Client: A tryptophan lies among lysines and arginines at a site on the Ig-like domain of human V-set and transmembrane domain-containing protein 4. That domain is my target, and I have a 94-residue minibinder for it.

The target sequence is: LNVTVSPGPVVDYLEGENATLLCHVSQKRRKDSLLAVRWFFAHSFDSQEALMVKMTKLRVVQYYGNFSRSAKRRRLRLLEEQRGALYRLSVLTLQPSDQGHYVCRVQEISRHRNKWTAWSNGSSATEMRVIS

The starting binder is: DEDEEVEFIVDLNVKYELSEKVKKMLEFEAFVALMEAVQEEIGTILIEVLPGGRQRIILTKRQFRRLMKVLREKGVTLEEFLEALKEFLRELAQ

Predicted structure:
Amino acid sequence: LNVTVSPGPVVDYLEGENATLLCHVSQKRRKDSLLAVRWFFAHSFDSQEALMVKMTKLRVVQYYGNFSRSAKRRRLRLLEEQRGALYRLSVLTLQPSDQGHYVCRVQEISRHRNKWTAWSNGSSATEMRVIS
Amino acid sequence: DEDEEVEFIVDLNVKYELSEKVKKMLEFEAFVALMEAVQEEIGTILIEVLPGGRQRIILTKRQFRRLMKVLREKGVTLEEFLEALKEFLRELAQ
Repeated sequence: LNVTVSPGPVVDYLEGENATLLCHVSQKRRKDSLLAVRWFFAHSFDSQEALMVKMTKLRVVQYYGNFSRSAKRRRLRLLEEQRGALYRLSVLTLQPSDQGHYVCRVQEISRHRNKWTAWSNGSSATEMRVIS
Repeated sequence: DEDEEVEFIVDLNVKYELSEKVKKMLEFEAFVALMEAVQEEIGTILIEVLPGGRQRIILTKRQFRRLMKVLREKGVTLEEFLEALKEFLRELAQ
């Protein structure tokens, strides 16, 4: 897979704005596969990445950790577009705590012998800065 | 109220032996076709991942009614659908 996040590698937003990050996915190798897309957040380059949300082409969206709480969940918008070629993450009403690194990791998975297995993957990241 | 929420809790740490029907529902083309039919009627399935391997599936009453209609048309019980979805989620939780 070829995975690219835009805008990047660094993007600035004002506090209170809505940010939109795009995860572009190409070079899917199999017709009988799905893409599993995961967005991760880290406060700094050295901090551990936290899984925010997972989505598949089948429009099942799973929210994790602090991002599953109603207030934070309501500020996130996930959309799949272009028949699985584009995955949009929007972070609404930006707060200083939203500043950090956003990583899109994508796996191409298929069902083989009653199991979902990964065939290929890719990742890309951007740094979001929130300016007061 | 049609916008009132209904929720279902599934526990990914609890595994029952799958019936032969559910195993067939999880074959790639069958599962994709089922999920596409469901999504055509109700849209995105929202899930909150809870501590301890549980996941909360959240639907409006309108979505639930439409889900039951699709499942009935396909001869699938709600329990069978939830077991298939749970198994899919378990394998993707990695």

Consultant: Every structure and outcome here is a computer prediction, with nothing measured. Each candidate is made from the best design so far, the incumbent, and compared with it. Changes are always in the binder, and the partners they touch are the target's.

Client: On binder helix 4, Phe88 rests against the target's Leu34, Thr56, Leu58 and Trp116, and Leu89 against Gln62. Are glycine in place of Phe88 and serine in place of Leu89 likely to reinforce the interaction?

Consultant: No, they likely undermine it. No reliable bound arrangement emerges. Lost hydrophobic bulk or a loosened helix could be responsible, but neither change can be blamed alone.

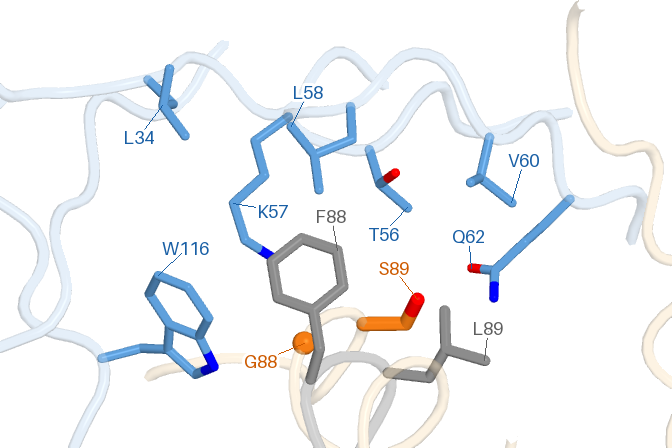
Glycine and serine in place of Phe88 and Leu89, near target Leu58, Gln62 and Trp116, with old side chains gray, new ones orange and target residues blue. Each close-up shows one of several predicted models, with close polar atoms joined by dashes; the description keeps to bonds found in a majority of the models.

Client: Is a candidate with only tyrosine in place of Phe88, at that same patch, worse at binding than the incumbent?

Consultant: Yes, it is predicted to be worse. Tyrosine hydrogen-bonds to Thr56 and keeps Trp116 but loses Leu34 and Leu58, while binder Leu46 leaves Tyr63. Here the bond may not repay the lost packing.

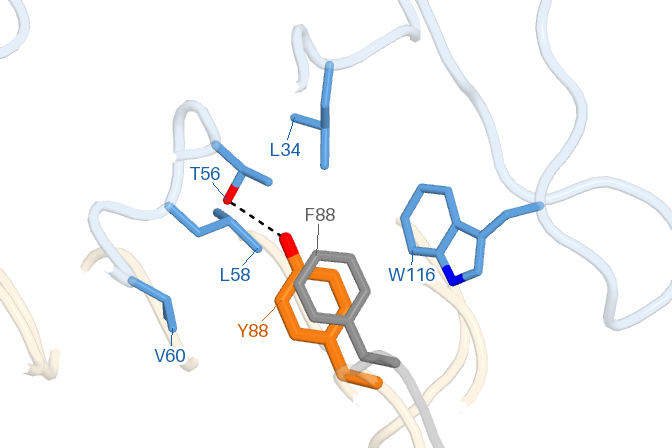
Tyrosine in place of Phe88, with target Leu34, Thr56, Leu58 and Trp116.

Client: Gln39 on binder helix 2 touches Arg59, and Leu46 on strand 2 touches Tyr63 and Arg73. Could you tell me whether asparagine in place of Gln39, with isoleucine in place of Leu46, is likely to hurt?

Consultant: No, it should actually help, and this becomes the incumbent. Those contacts persist, and Asn39 adds a hydrogen bond to the backbone of target Leu58. That bond may contribute, as may isoleucine's preference for strands, but their effects cannot be separated.

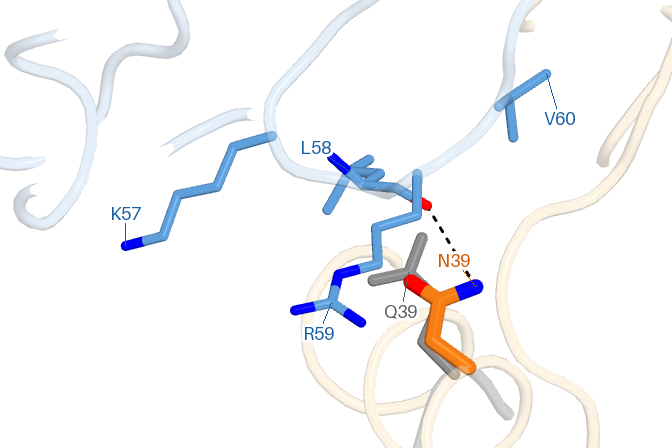
Asparagine in place of Gln39, beside target Leu58 and Arg59.

Client: In this incumbent, Phe88 meets Leu34, Leu58 and Trp116. True or false: tyrosine in place of Phe88 would outperform it.

Consultant: True, by prediction, so Tyr88 is carried forward. It bonds to Thr56 while holding both Leu58 and Trp116, and binder Glu36 gains a salt bridge with Lys57. The same change now has the opposite outcome, perhaps because the preceding changes let the hydroxyl bond without pulling the ring off Leu58.

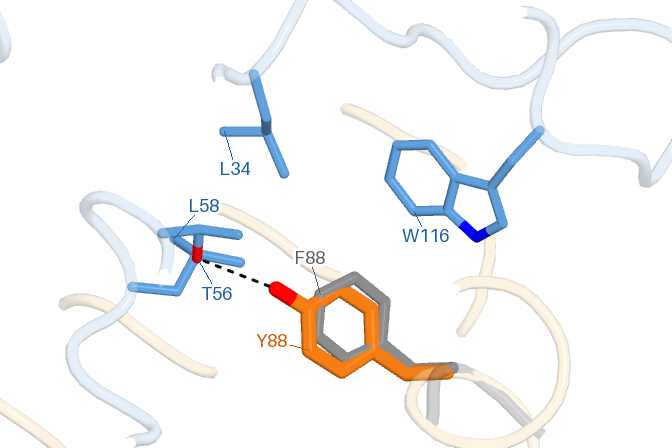
Tyrosine in place of Phe88, among target Leu34, Thr56, Leu58 and Trp116.

Client: Is the interaction likely to be reinforced by threonine in place of Tyr88, the partner of Thr56, Leu58 and Trp116?

Consultant: No, it is likely undermined severely. Of those contacts only Trp116 remains, and binder Glu36 loses its salt bridge. Threonine has a hydroxyl too, but is probably too short to span the patch.

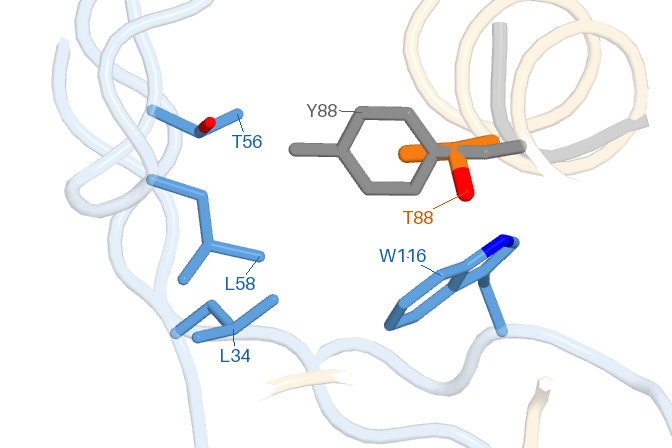
Threonine in place of Tyr88, with target Thr56, Leu58 and Trp116.

Client: Ile47 on binder strand 2 pairs its backbone with Val61 and Tyr63 and lies against Val60 and Gln62. Does serine in place of Ile47 make a worse binder?

Consultant: Yes, far worse in the prediction. The backbone bonds and Gln62 contact survive, but Val60 is lost, and binder Glu91 loses its bonds to Arg111 and Trp116. Strand pairing seems to need hydrophobic support from the side chain.

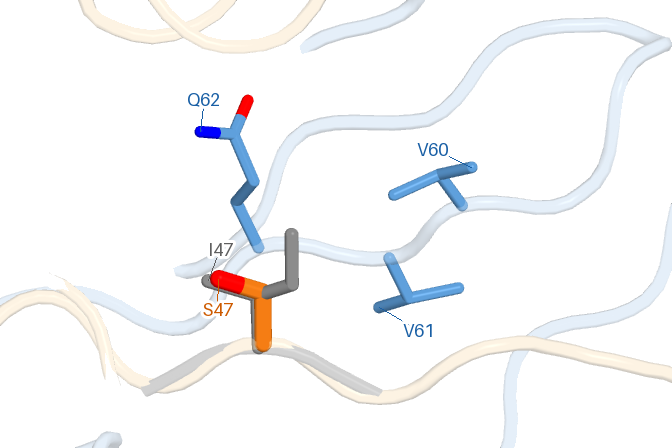
Serine in place of Ile47, by target Val60, Val61 and Gln62.

Client: Leu26 on binder helix 1 hydrogen-bonds through its backbone to Arg111. Is aspartate in place of Leu26 likely to hurt?

Consultant: No, the interaction probably stays the same, and the incumbent stands. Aspartate keeps the bond and adds a salt bridge with Arg111. Losses elsewhere may offset that, as binder Phe28 leaves Asp32 and Ser33, and binder Glu36 leaves Lys57.

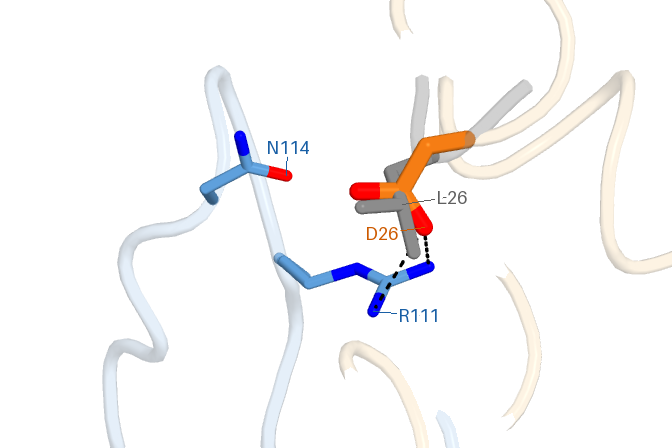
Aspartate in place of Leu26, near target Arg111 and Asn114.

Client: Leu92 on binder helix 4 touches Ile109, and its backbone bonds to Arg38 and Lys54. True or false: aspartate in place of Leu92 would outperform the incumbent.

Consultant: True, it is expected to, and it is kept. Asp92 forms salt bridges with Lys54 and Lys57 and touches Thr56, so a negative charge appears to suit this lysine pair. Elsewhere, binder Phe28 gains Asn114 and Lys115 and binder Val32 gains Trp116, while binder Leu26 releases Arg111.

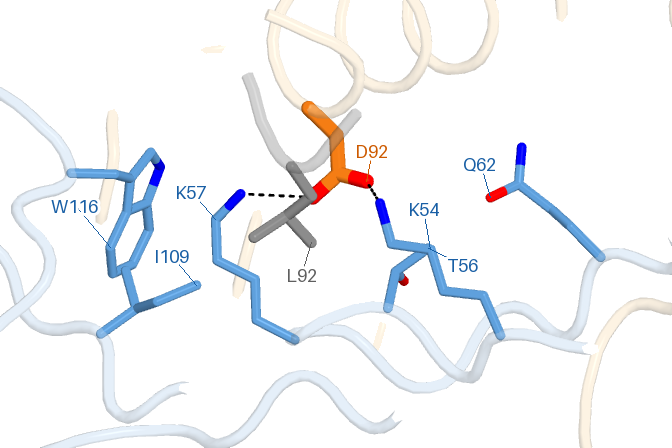
Aspartate in place of Leu92, with target Lys54, Thr56, Lys57 and Ile109.

Client: Glu48 on binder strand 2 touches Ser68 and forms a salt bridge with Arg73. Is glutamine in place of Glu48 likely to reinforce binding?

Consultant: No, binding is likely left as is. Glutamine trades the bridge for a hydrogen bond to the Ser68 backbone, possibly an even exchange. Glu48 stays.

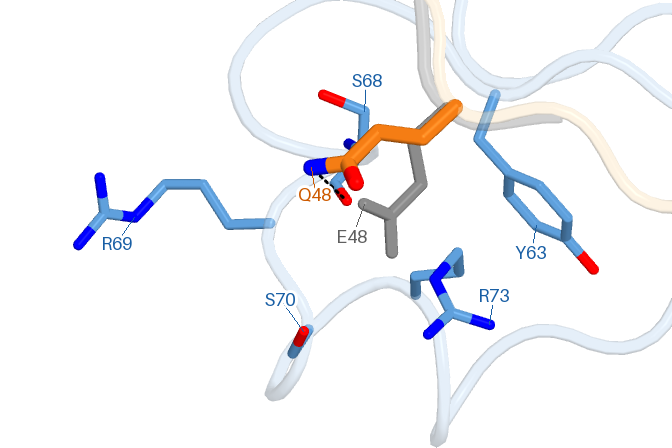
Glutamine in place of Glu48, near target Ser68 and Arg73.

Client: Glu36 on binder helix 2 now only grazes Arg59. Is the candidate with methionine in place of Glu36 worse?

Consultant: No, it is predicted to be equivalent, and is not adopted. Methionine finds no lasting partner, so this position seems to contribute little in this incumbent.

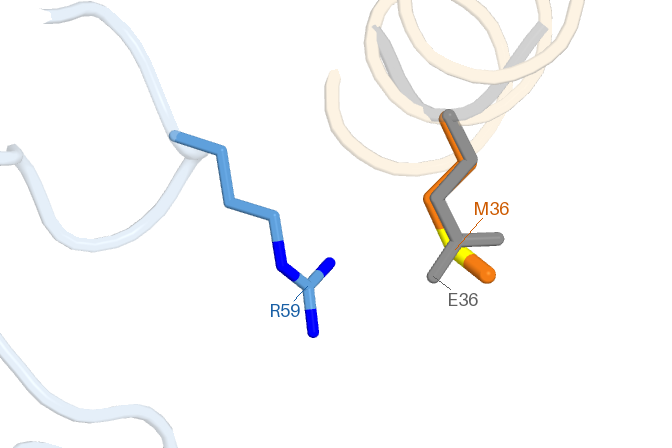
Methionine in place of Glu36, near target Arg59.

Client: Binder Tyr88 now lies along Thr56, Lys57 and Leu58, bonding to Thr56 and the Leu58 backbone. Could you say whether leucine in place of Tyr88 is likely to hurt?

Consultant: Yes, it likely hurts a great deal. Leucine meets Val60 and Trp116 instead, and the binder shifts, its Phe28 leaving Arg111, Asn114 and Lys115. Tyrosine's reach and hydrogen bonds may help position the whole binder.

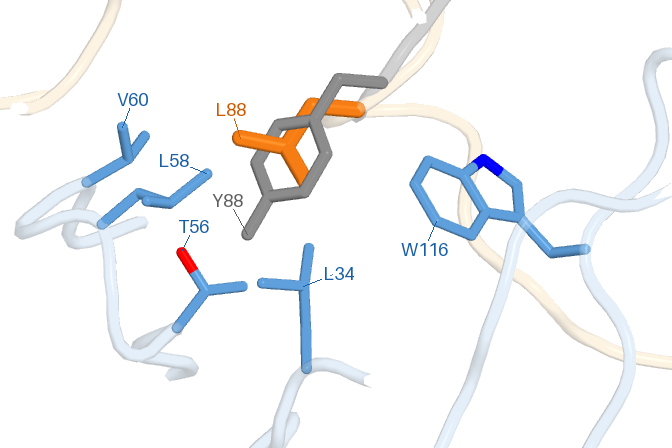
Leucine in place of Tyr88, with the old binder laid onto the new pose, near target Thr56, Leu58, Val60 and Trp116.

Client: Phe28 on binder helix 2 contacts Arg111, Asn114, Lys115 and Trp116, while Asp92 pairs with Lys54 and Lys57. True or false: tyrosine in place of Phe28 plus arginine in place of Asp92 would beat the incumbent.

Consultant: False, it is predicted to fall far short. Tyr28 retains only Arg111. Arg92 reaches Trp116 and bonds through its backbone to Lys54, but loses the salt bridges and brings positive charge close to Arg38 and Lys54. Repulsion is a plausible cause, though either change could be costly.

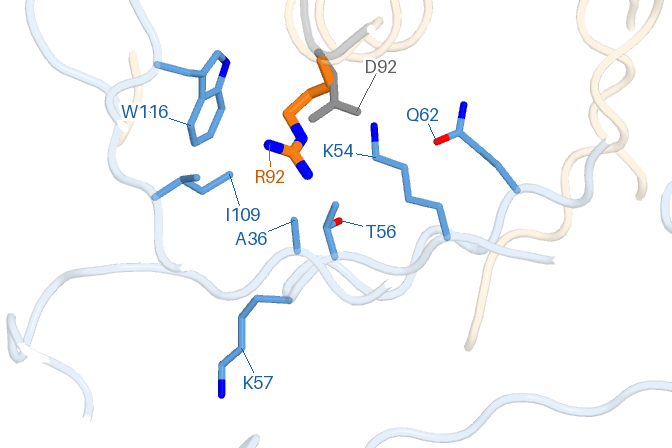
Arginine in place of Asp92, with target Lys54, Lys57 and Trp116.

Client: Binder Ile46 touches Val61, Tyr63 and Arg73, and Tyr88 bonds to Thr56 and Leu58. Are tyrosine in place of Ile46 and phenylalanine in place of Tyr88 likely to reinforce the interaction?

Consultant: No, they likely undermine it badly. Tyr46 loses Arg73, and Phe88 nestles among Leu34, Thr56, Leu58, Val60 and Trp116 without hydrogen bonds. The binder moves, and its Glu5 parts from Arg74. Broader packing apparently cannot cover the combined losses.

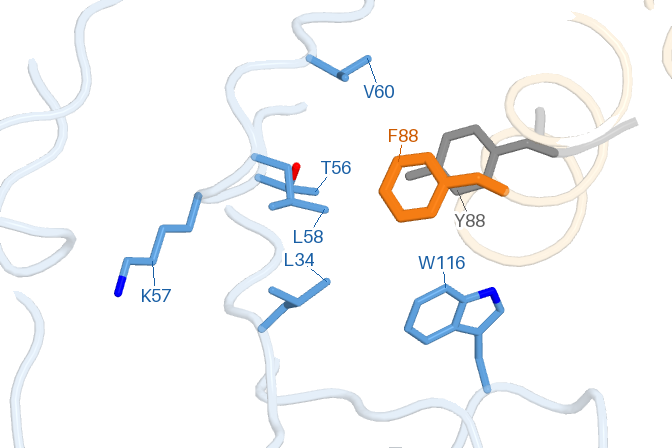
Phenylalanine in place of Tyr88, among target Leu34, Thr56, Leu58, Val60 and Trp116.

Client: Glu5 on binder strand 1 forms a salt bridge with Arg74. Is binding worse with aspartate in place of Glu5 and glutamine in place of Tyr88, the residue bonded to Thr56 and Leu58?

Consultant: Yes, it is computed to be worse. Asp5 keeps the bridge, but Gln88 merely touches Leu58, and binder Asp92 loses Lys54 and Thr56. This suggests a flexible polar chain substitutes poorly for tyrosine, although that change is not isolated.

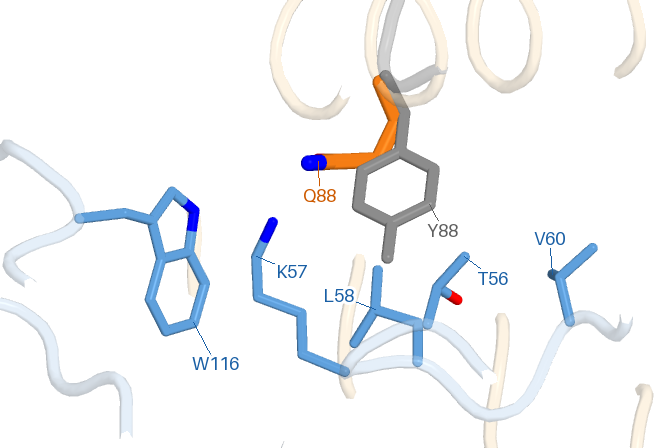
Glutamine in place of Tyr88, beside target Thr56, Lys57 and Leu58.

Client: On binder helix 2, Phe28 meets Arg111 and Asn114 through Trp116, and Met35 meets Leu58. Would isoleucine in place of Phe28 and glutamine in place of Met35 be likely to hurt?

Consultant: No, the interaction probably holds steady, so the incumbent remains. Both new residues keep the same partners, suggesting that position 28 can manage without an aromatic ring.

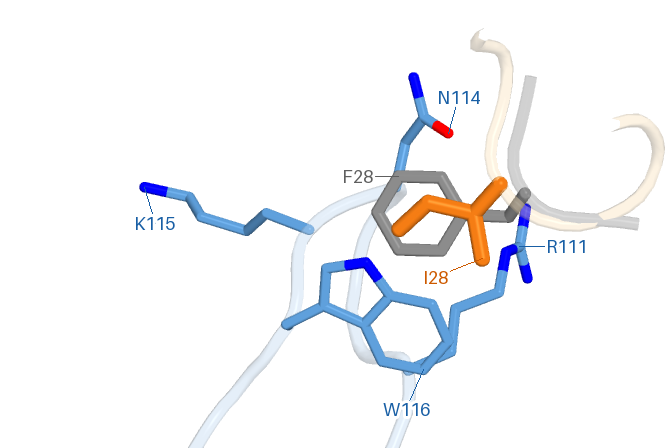
Isoleucine in place of Phe28, with target Arg111, Asn114, Lys115 and Trp116.

Client: Glu29 on binder helix 2 has a salt bridge with Arg111, and Ile46 sits against Val61, Tyr63 and Arg73. True or false: tryptophan in place of Glu29 with tyrosine in place of Ile46 would outperform the incumbent.

Consultant: False, it is expected to underperform. Trp29 gives up the bridge and only brushes Asp32, Tyr46 again misses Arg73, and binder Phe28 loses Lys115. Neither large ring seems to offer much in return, and the blame cannot be divided.

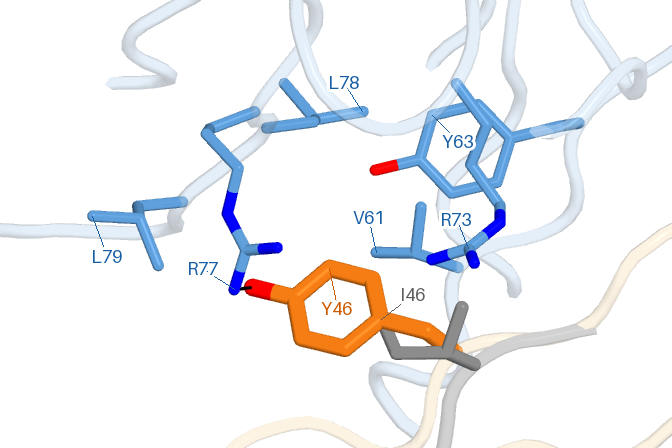
Tyrosine in place of Ile46, near target Val61, Tyr63 and Arg73.

Client: Is arginine in place of Glu29, the partner of Arg111, likely to reinforce the interaction?

Consultant: No, it likely leaves it as is, and Glu29 stays. Arg29 makes no stable contact, and binder Phe28 and Val32 lose some packing. Binder Glu91 picks up Arg111 and Trp116, which may compensate.

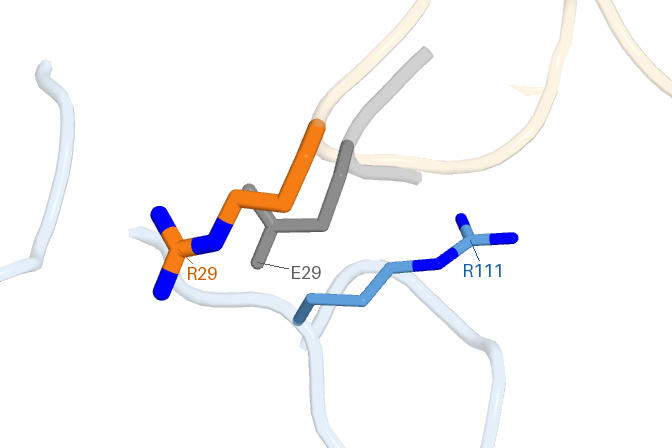
Arginine in place of Glu29, near target Arg111.

Client: Binder Asp92 bridges to Lys54 and Lys57 and touches Thr56. Is the candidate with glutamate in place of Asp92 worse?

Consultant: No, it is modelled as equivalent, so Asp92 stays. Glutamate keeps those contacts, although binder Tyr88 loses Lys57. Charge seems to matter more here than length.

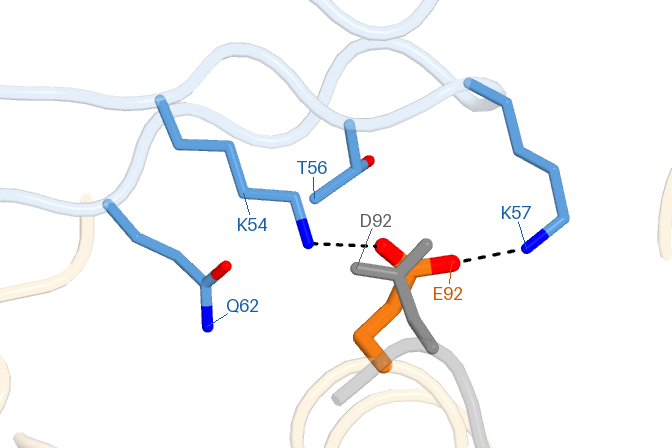
Glutamate in place of Asp92, with target Lys54, Thr56 and Lys57.

Client: Which design comes out best overall?

Consultant: The one carrying Asn39, Ile46, Tyr88 and Asp92, which is predicted to bind far better than the start.

Its sequence is: DEDEEVEFIVDLNVKYELSEKVKKMLEFEAFVALMEAVNEEIGTIIIEVLPGGRQRIILTKRQFRRLMKVLREKGVTLEEFLEALKEYLREDAQ

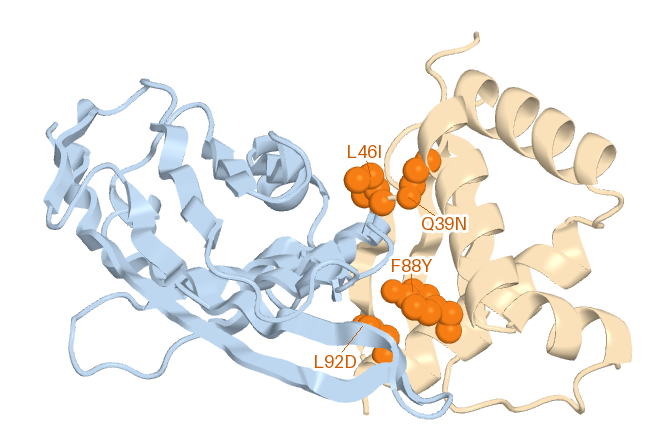
The whole final complex, with the target pale blue, the binder pale orange and side chains that differ from the start as orange spheres.

Client: What does this target want from a binder?

Consultant: The predictions favor a binder strand paired with target Val61 and Tyr63, with hydrophobic Ile47 covering target Val60. Binder Asn39 and Ile46 are favored as a pair. With them present, position 88 prefers tyrosine, which packs and hydrogen-bonds at target Thr56 and Leu58; without them, phenylalanine does better. Position 92 prefers an acid of either length, facing target Lys54 and Lys57. Position 28 covers the region around target Trp116, where phenylalanine serves, as does isoleucine alongside binder Gln35.

The predictions argue against serine at 47 and smaller, nonaromatic residues at 88. Arginine at 92 and tyrosine at 46 also look unfavorable, though both appear only with other changes. The single changes at binder positions 26, 29, 36 and 48 make little predicted difference, so a salt bridge is best judged by where it sits and what the rest of the interface gives up for it.